Researcher: Which surface of bacterial flagellin does this minibinder cover?

Modeller: A long, mostly helical face, with small and hydrophobic side chains flanked by charged ones, plus a neighbouring loop. All structures and outcomes here are computed, with the interface judged on models rather than measured.

Researcher: The target sequence is: MRINTNIAGMYSVQALQRNQASQQKNLERLSSGKRINSAADDAAGAAVASQMTTQIKGMKVASRNASDGISLAQTADGALYSVDSILQRMREISLQSKNGTYSTSDRGNLDAEYQLLLEEITKVATTTSFNGVNLLDGSSPNLTLQIGNESAETMTINLSNVTLASLGLNGSDITDVANSTAALTAIDGALKTVQTARANFGAYQNRLEYTIDNLGTTATNLSAARSRIEDADMAEASSDSARDKVLSQSAIAMLTQANQNPQMIMQLLQQ

The starting binder is: SSKRAKIIIPALLELLEPFVQQLRAAEKNGPDGDEDTEIAIKRAQNLIKFLKSLIAMVLKFFGDDGDAEEVEKKLKKIFS

The two are predicted to dock like this:
């Protein structure tokens, strides 16, 4: 952002320097009855263009932030898909172990697979990350994305915890019918948690896609309006008018203030 | 000075109208229907404020009485 502001500031300084040199030439030309309004009009156009450029560039940054949010949500959803698949398999073998035709030895073999599946859930929960931020282990309950020009234009993405403790699966086993029944109940609860988290990340993706479209449409409309303002500069006639000194001082103040914030421009308008 | 105001002001007013329409659509649907709508409403409100301030700046420093009357008329239409 500061590089873009500095480029606009340098353009405004160059416009100011041209205006000051033009004032000297205009004093020479006043004996011929020419031109002051062109310099003031150029400064007004530059100030408007600079303000619009600031908004456009902020929206492009916000669009990139929204795209990062989509990538994060997709990473989390992919991992949750894996956890859902693991939980579905755990549910299948829990139903098998609940069946009365199984021996203690049969249930022990099923439980060996069950314990490996619990380990795999932990692996997914602890290794799923985006840019070094763990998404699914409870270490960060949420992330806030800046998705607009103003500080209040933010979206908070709630992250999910799919550790065994959070899913209610700590110490779970299927070594007997009673434990298999408890496991089914715990797995059904965990599936609801995972499926709700996936729905939430899907909703965040949809919201962020809408945000990108809105930012893109707005930036395009601002760019088109800025181009029309710039095209008026290209179409200017040689006709000039007076008051260049006063308007140039006002335009200088506007250009200086435009690099800072719109509130300072409003203060100038109140005078 | 008035030549530029007569180009800049209509461009800014044309840009303002869709954001006002966006807010009116959101008022009919209510802010509790969608969190995406809430963020878009906030952005539209901020852009409306920004565009109004820019129009006011151009009018004060570069507009004439005719420009001010045209702006007043068009703003009443947009916000009606």
């Amino acid at each position: 952002m500061r590089i873009n502001t500095n480029i606009a500031g340098m353009y405004s300084v160059q416009a100011l320097q041209r205006n000051q040199a033009s004032q000297q030439k205009n004093l020479e030309r006043l004996s011929s009855g020419k031109r002051i309004n062109s310099a003031a009009d150029d400064a007004a156009g530059a100030a408007v263009a600079s303000q619009m450029t600031t908004q456009i560039k902020g929206m492009k940054v916000a669009s990139r932030n929204a795209s990062d949010g989509i990538s994060l949500a997709q990473t989390a959803d992919g991992a949750l898909y894996s956890v859902d698949s693991i939980l579905q398999r755990m549910r299948e073998i829990s139903l098998q172990s609940k069946n009365g035709t199984y021996s203690t030895s049969d249930r022990g073999n099923l439980d060996a697979e069950y314990q490996l599946l619990l380990e795999e859930i932990t692996k997914v929960a602890t290794t799923t990350s985006f840019n070094g931020v763990n998404l699914l282990d409870g270490s960060s309950p949420n992330l806030t994305l800046q998705i607009g020009n103003e500080s209040a234009e933010t979206m908070t993405i709630n992250l999910s915890n799919v550790t065994l403790a959070s899913l209610g699966l700590n110490g779970s086993d299927i070594t007997d019918v009673a434990n298999s029944t408890a496991a089914l109940t715990a797995i059904d609860g965990a599936l609801k948690t995972v499926q709700t988290a996936r729905a939430n990340f899907g909703a965040y993706q949809n919201r962020l896609e809408y945000t990108i479209d809105n930012l893109g449409t707005t930036a395009t409309n601002l760019s088109a309006a800025r181009s029309r303002i710039e095209d008026a500069d290209m179409a200017e006639a040689s006709s000039d008018s007076a008051r260049d000194k006063v308007l140039s001082q006002s335009a200088i103040a506007m250009l200086t203030q435009a690099n800072q914030n719109p509130q300072m421009i409003m203060q100038l308008l109140q005078q | 000075s008035s030549k530029r105001a007569k180009i800049i002001i209509p461009a800014l007013l044309e840009l303002l109208e869709p954001f006002v329409q966006q807010l009116r659509a959101a008022e009919k649907n209510g802010p509790d229907g969608d969190e995406d709508t809430e963020i878009a409403i906030k952005r539209a409100q901020n852009l409306i404020k920004f565009l109004k301030s820019l129009i006011a700046m151009v009018l004060k420093f570069f507009g004439d009485d005719g420009d001010a009357e045209e702006v007043e008329k068009k703003l009443k239409k947009i916000f009606s």

Step one mutates the binder's second helix with A40H and M57W. A40 rests on target Y210, while M57 grazes V48 and I265. Is this a stronger or weaker candidate?

Modeller: Much stronger, the prediction suggests, so it becomes the baseline. H40 reaches target Y210, T211 and N214, and W57 covers A44, A47, A251 and L255. Both larger side chains probably fill empty space, though their contributions can't be separated.

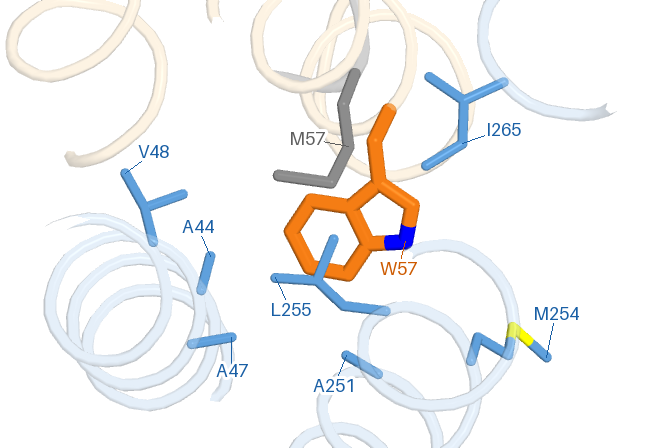
M57W near target A44, A47, A251 and L255, with the old side chain gray, the new one orange and target residues blue. Each close-up shows one of several predicted models, with close polar atoms joined by dashes; the text counts only contacts that most of the models share.

Researcher: Next is F50W, in the same helix, where F50 lies against target Q51 and Q55. Does the binder become less sticky?

Modeller: No, it is predicted to be stickier, and we keep W50. The pose shifts, and tryptophan adds target I3, M52 and L222 while hydrogen-bonding to Q51. A broad ring with a donor seems to suit this partly polar patch.

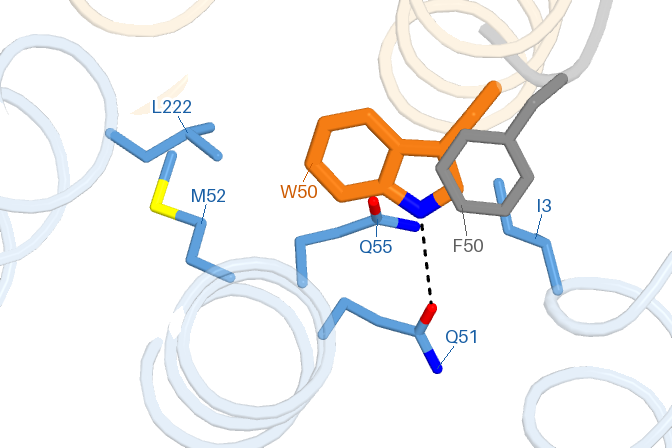
F50W with target I3, Q51, M52, Q55 and L222.

Researcher: Now A26I, R43I and W50H. A26 brushes target Y210, R43 touches E153 and hydrogen-bonds to N214 and the I147 backbone, and W50 fills that patch. Improvement or liability?

Modeller: A severe predicted liability. No reliable pose emerges, so contacts can't explain it. Shrinking W50 is one suspect among three.

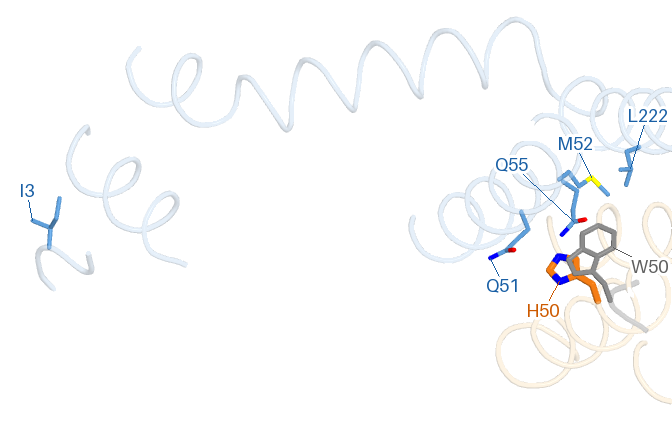
W50H with target Q51, M52, Q55 and L222.

Researcher: R4, in the first helix, touches target D41 and forms salt bridges with D42 and D233. Should I expect R4F to boost binding?

Modeller: No, expect a steep decline. The binder shifts, and F4 meets target D41, A44, G45 and M234. Those contacts apparently can't replace a positive charge among aspartates.

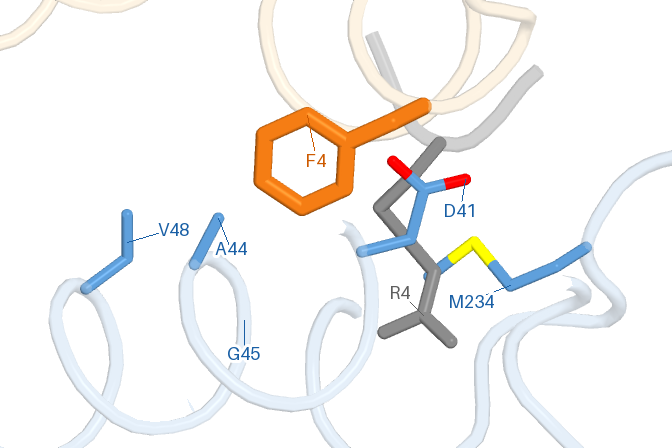
R4F with target D41, A44, G45 and M234, the old binder overlaid on the new pose.

Researcher: I only have budget for improvements. E14, in the first helix, pairs with target R228. Does E14D qualify?

Modeller: It doesn't; predicted binding is flat, so E14 stays. The shorter acid keeps the salt bridge, suggesting either length serves.

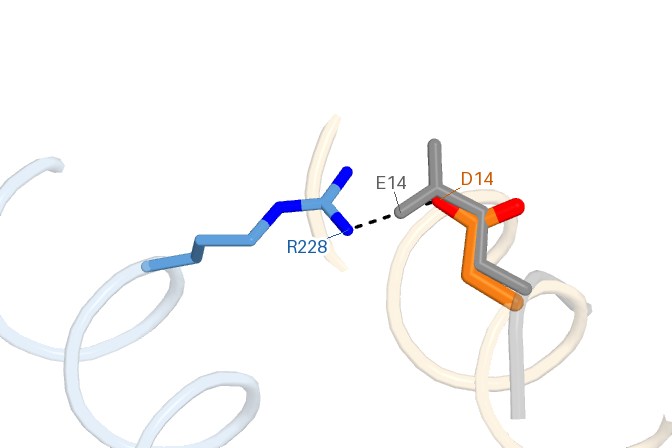
E14D with target R228, the old binder overlaid.

Researcher: Take R4Y with D36V. R4 sits among the target aspartates, and D36 pairs with target R207. Does this weaken binding?

Modeller: Yes, greatly, in the model. Y4 touches only target E236, and V36 meets M155 and R207 without a salt bridge. Both charges go together, but replacing R4 with an aromatic was already costly alone.

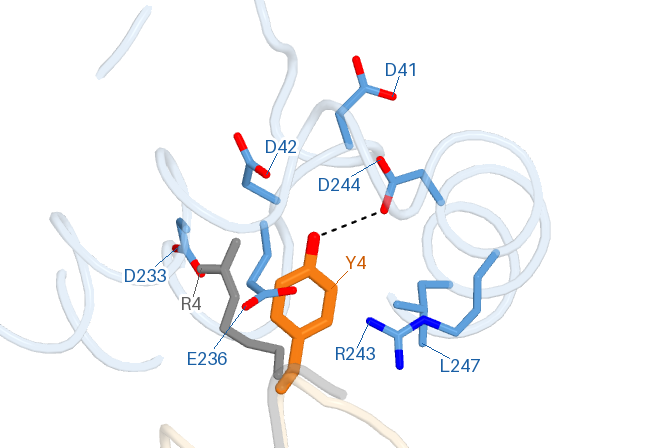
R4Y with target D41, D42, D233 and E236, the old binder overlaid.

Researcher: H40 rests on target Y210 and T211. Would H40F be stronger or weaker?

Modeller: Weaker, by prediction. F40 keeps Y210 but trades T211 for N214, and binder Q22 loses its hydrogen bond to target T218 as the pose moves. Histidine's polar ring may suit these polar neighbours better.

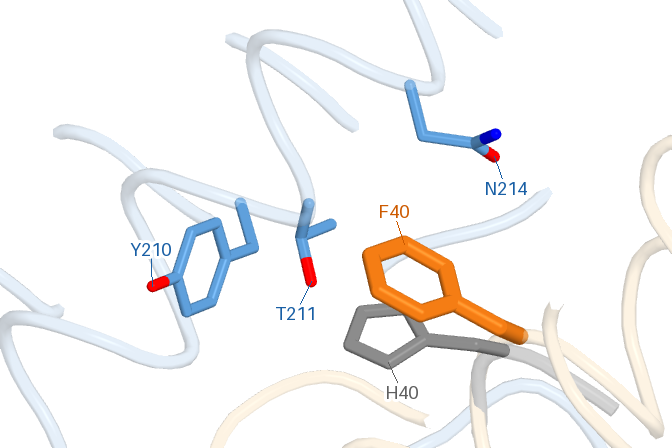
H40F with target Y210, T211 and N214, the old binder overlaid.

Researcher: Consider E14W, A25W and N46K. E14 pairs with target R228, A25 skims Y210, and N46 touches E150 and hydrogen-bonds to E153. Less sticky?

Modeller: Yes, less sticky in the model. W14 spreads over target N221, A224, A225 and R228, W25 meets Y210, and K46 hardly reaches E150. The extra bulk may not repay the lost salt bridge and hydrogen bond.

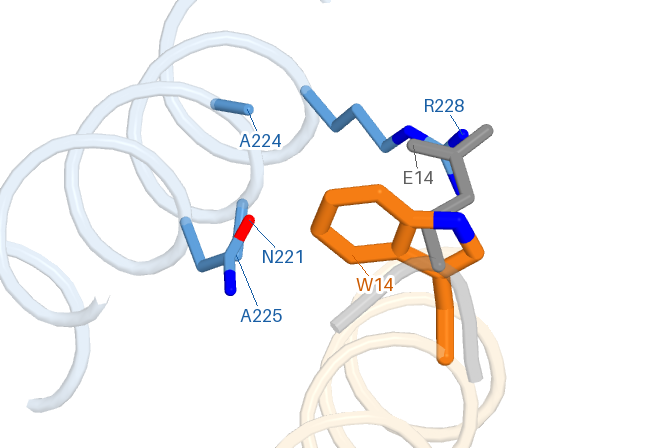
E14W with target N221, A224, A225 and R228.

Researcher: L54, in the second helix, sits against target V48 and Q51. Does L54R help, or is it a liability?

Modeller: It's a predicted liability. R54 leaves V48 and only grazes Q51, probably because a charged group is a poor partner for valine.

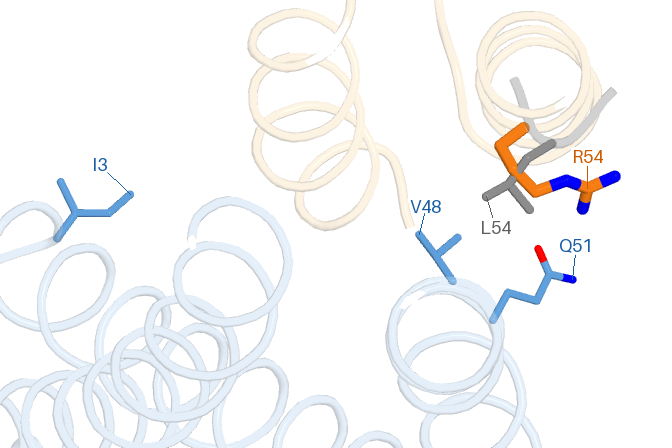
L54R with target I3, V48 and Q51.

Researcher: L15, in the first helix, covers target N221, L222 and A225. Should L15S give a boost?

Modeller: No, expect a decline. S15 keeps A225 and hydrogen-bonds to target R228, but binder I8 slips off target V48 and I229. Hydrophobic packing seems worth more here than the new bond.

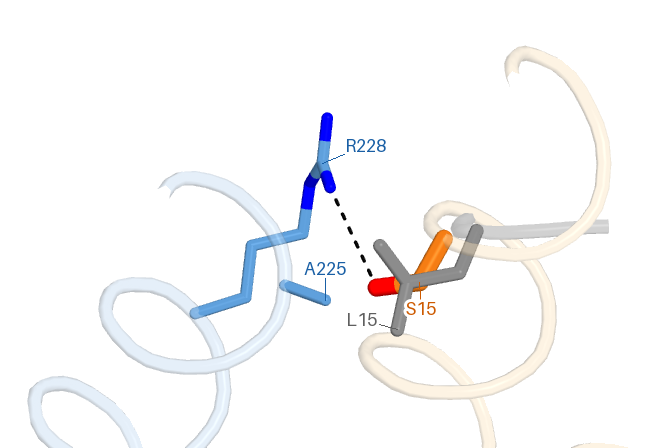
L15S with target A225 and R228, the old binder overlaid.

Researcher: What about L15M, Q22L and I39V? L15 has those same contacts, Q22 hydrogen-bonds to target T218, and I39 touches I147, E153 and T154. Worth the budget?

Modeller: No, predicted binding falls sharply. M15 meets target M52, L222 and A225, L22 cannot hydrogen-bond, and V39 retains only I147. Binder W50 also loses its bond to target Q51. The losses may add up, with no single culprit isolated.

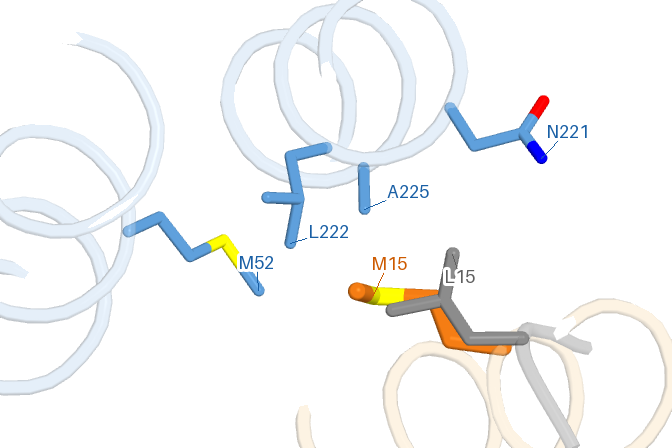
L15M with target M52, N221, L222 and A225.

Researcher: Now A5V, P10S and R43S. A5 and P10, in the first helix, have no consistent target contact, while R43 engages target I147, E153 and N214. Do they weaken binding?

Modeller: No, they strengthen predicted binding and enter the baseline. V5 touches target D41, S10 hydrogen-bonds to R228, and S43 scarcely reaches E153. In the shifted pose, binder H40 hydrogen-bonds to target T211. Removing proline may also steady the helix. The credit is shared, but R43's contacts appear dispensable here.

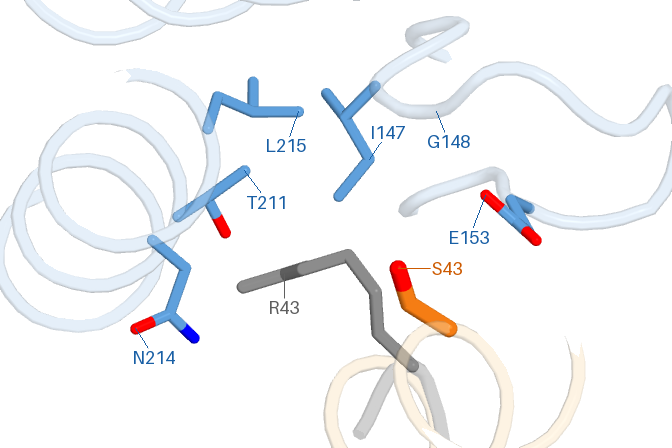
R43S with target I147, E153, T211 and N214.

Researcher: Next come N46R and K52L. N46 touches target E150 and hydrogen-bonds to E153, while binder K52 has no regular partner. Stronger or weaker?

Modeller: Weaker, the model suggests. R46 pairs with target E153 and hydrogen-bonds to Q55, and L52 meets M10. But binder I8, L15 and F19 lose target V48, A225 and L222 respectively, so the new contacts may come at the expense of first-helix packing.

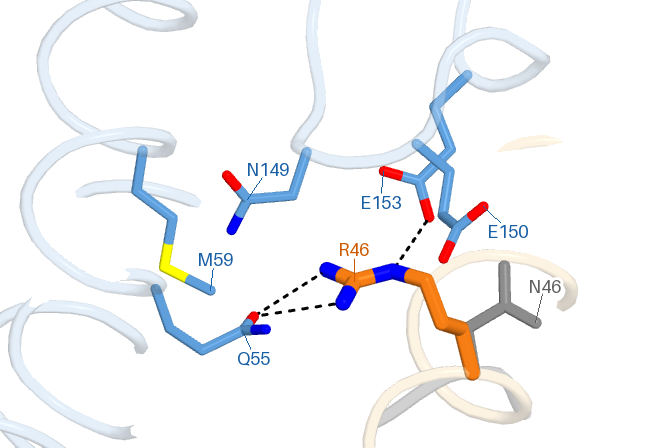
N46R with target Q55, E150 and E153, the old binder overlaid.

Researcher: K42 brushes target A152 and E153, and W57 covers A44 and A47. With K42V and W57V, is the binder less sticky?

Modeller: Yes, far less, as modelled. V42 just skims target E153, and V57 has no lasting contact. Losing tryptophan's reach is the likelier cause, though it isn't isolated.

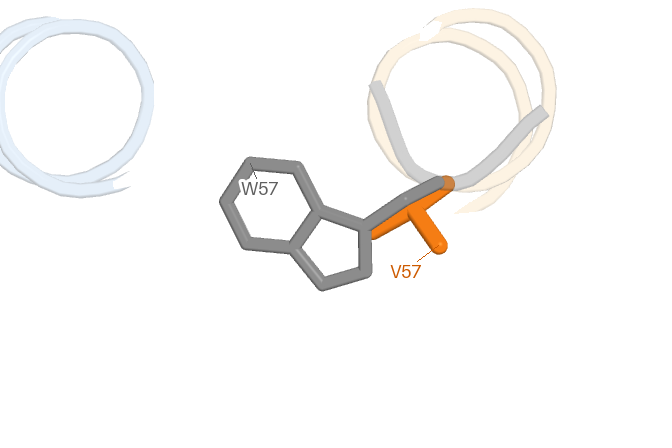
W57V with the old binder overlaid, and no target residue near enough to draw.

Researcher: S10 hydrogen-bonds to target R228, and L12 lightly touches V48 and M52. Are S10A and L12F an improvement or a liability?

Modeller: A major predicted liability, with no dependable pose to interpret. Earlier baselines managed without the S10 bond, so crowding by F12 is plausible but unproven.

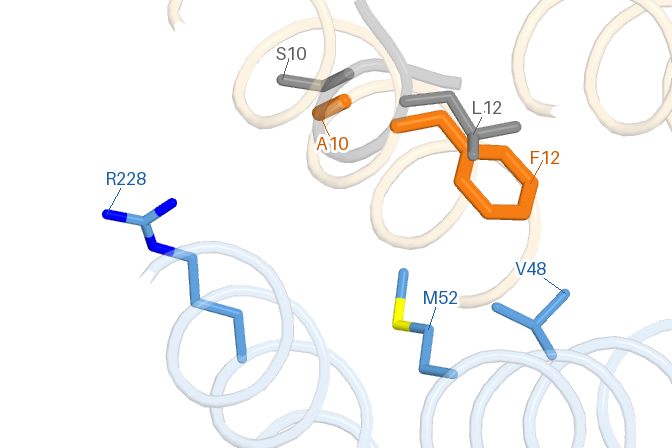
L12F and S10A with target V48, M52 and R228.

Researcher: F79, in the third helix, makes no stable target contact. Should I expect a boost from F79L?

Modeller: No, expect no change. L79 also stays off the interface, which probably explains it, and F79 remains.

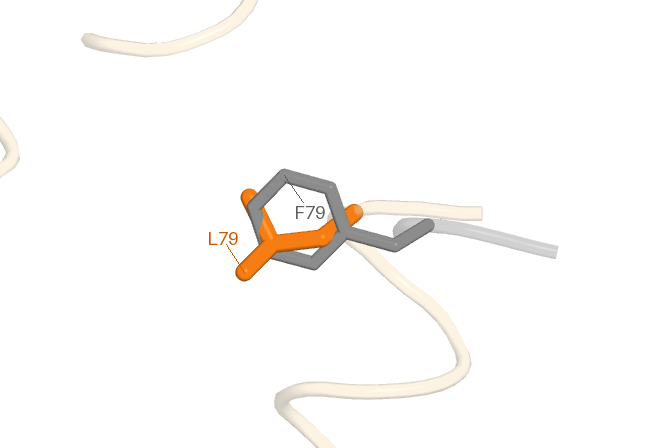
F79L, with no target residue near enough to draw.

Researcher: Which design is best overall?

Modeller: The one carrying A5V, P10S, A40H, R43S, F50W and M57W. Its predicted binding is far better than the starting binder's, with a confidently modelled interface.

Its sequence is: SSKRVKIIISALLELLEPFVQQLRAAEKNGPDGDEDTEIHIKSAQNLIKWLKSLIAWVLKFFGDDGDAEEVEKKLKKIFS

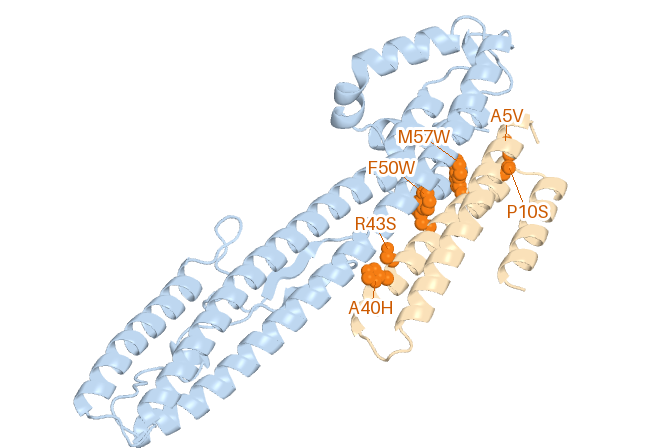
The final complex, with target pale blue, binder pale orange and mutated side chains as orange spheres.

Researcher: What does this target want from a binder?

Modeller: The predictions favor a hydrophobic strip of binder I8, L15, F19 and L54 against target V48, L222, A225 and I229. They favor tryptophan at 50 by target Q51 and M52, and at 57 over A44 and A47. Around these, they favor arginine at 4 for target D42 and D233, an acid at 14 for R228, and histidine at 40 by Y210 and T211. Binder S10, Q22, D36 and N46 add polar links, though none is tested alone.

They disfavor aromatics at 4, phenylalanine at 40, serine at 15 and arginine at 54. Combinations that shrink either tryptophan or enlarge L12 also fare badly, and new contacts that displace the hydrophobic strip seem a poor trade.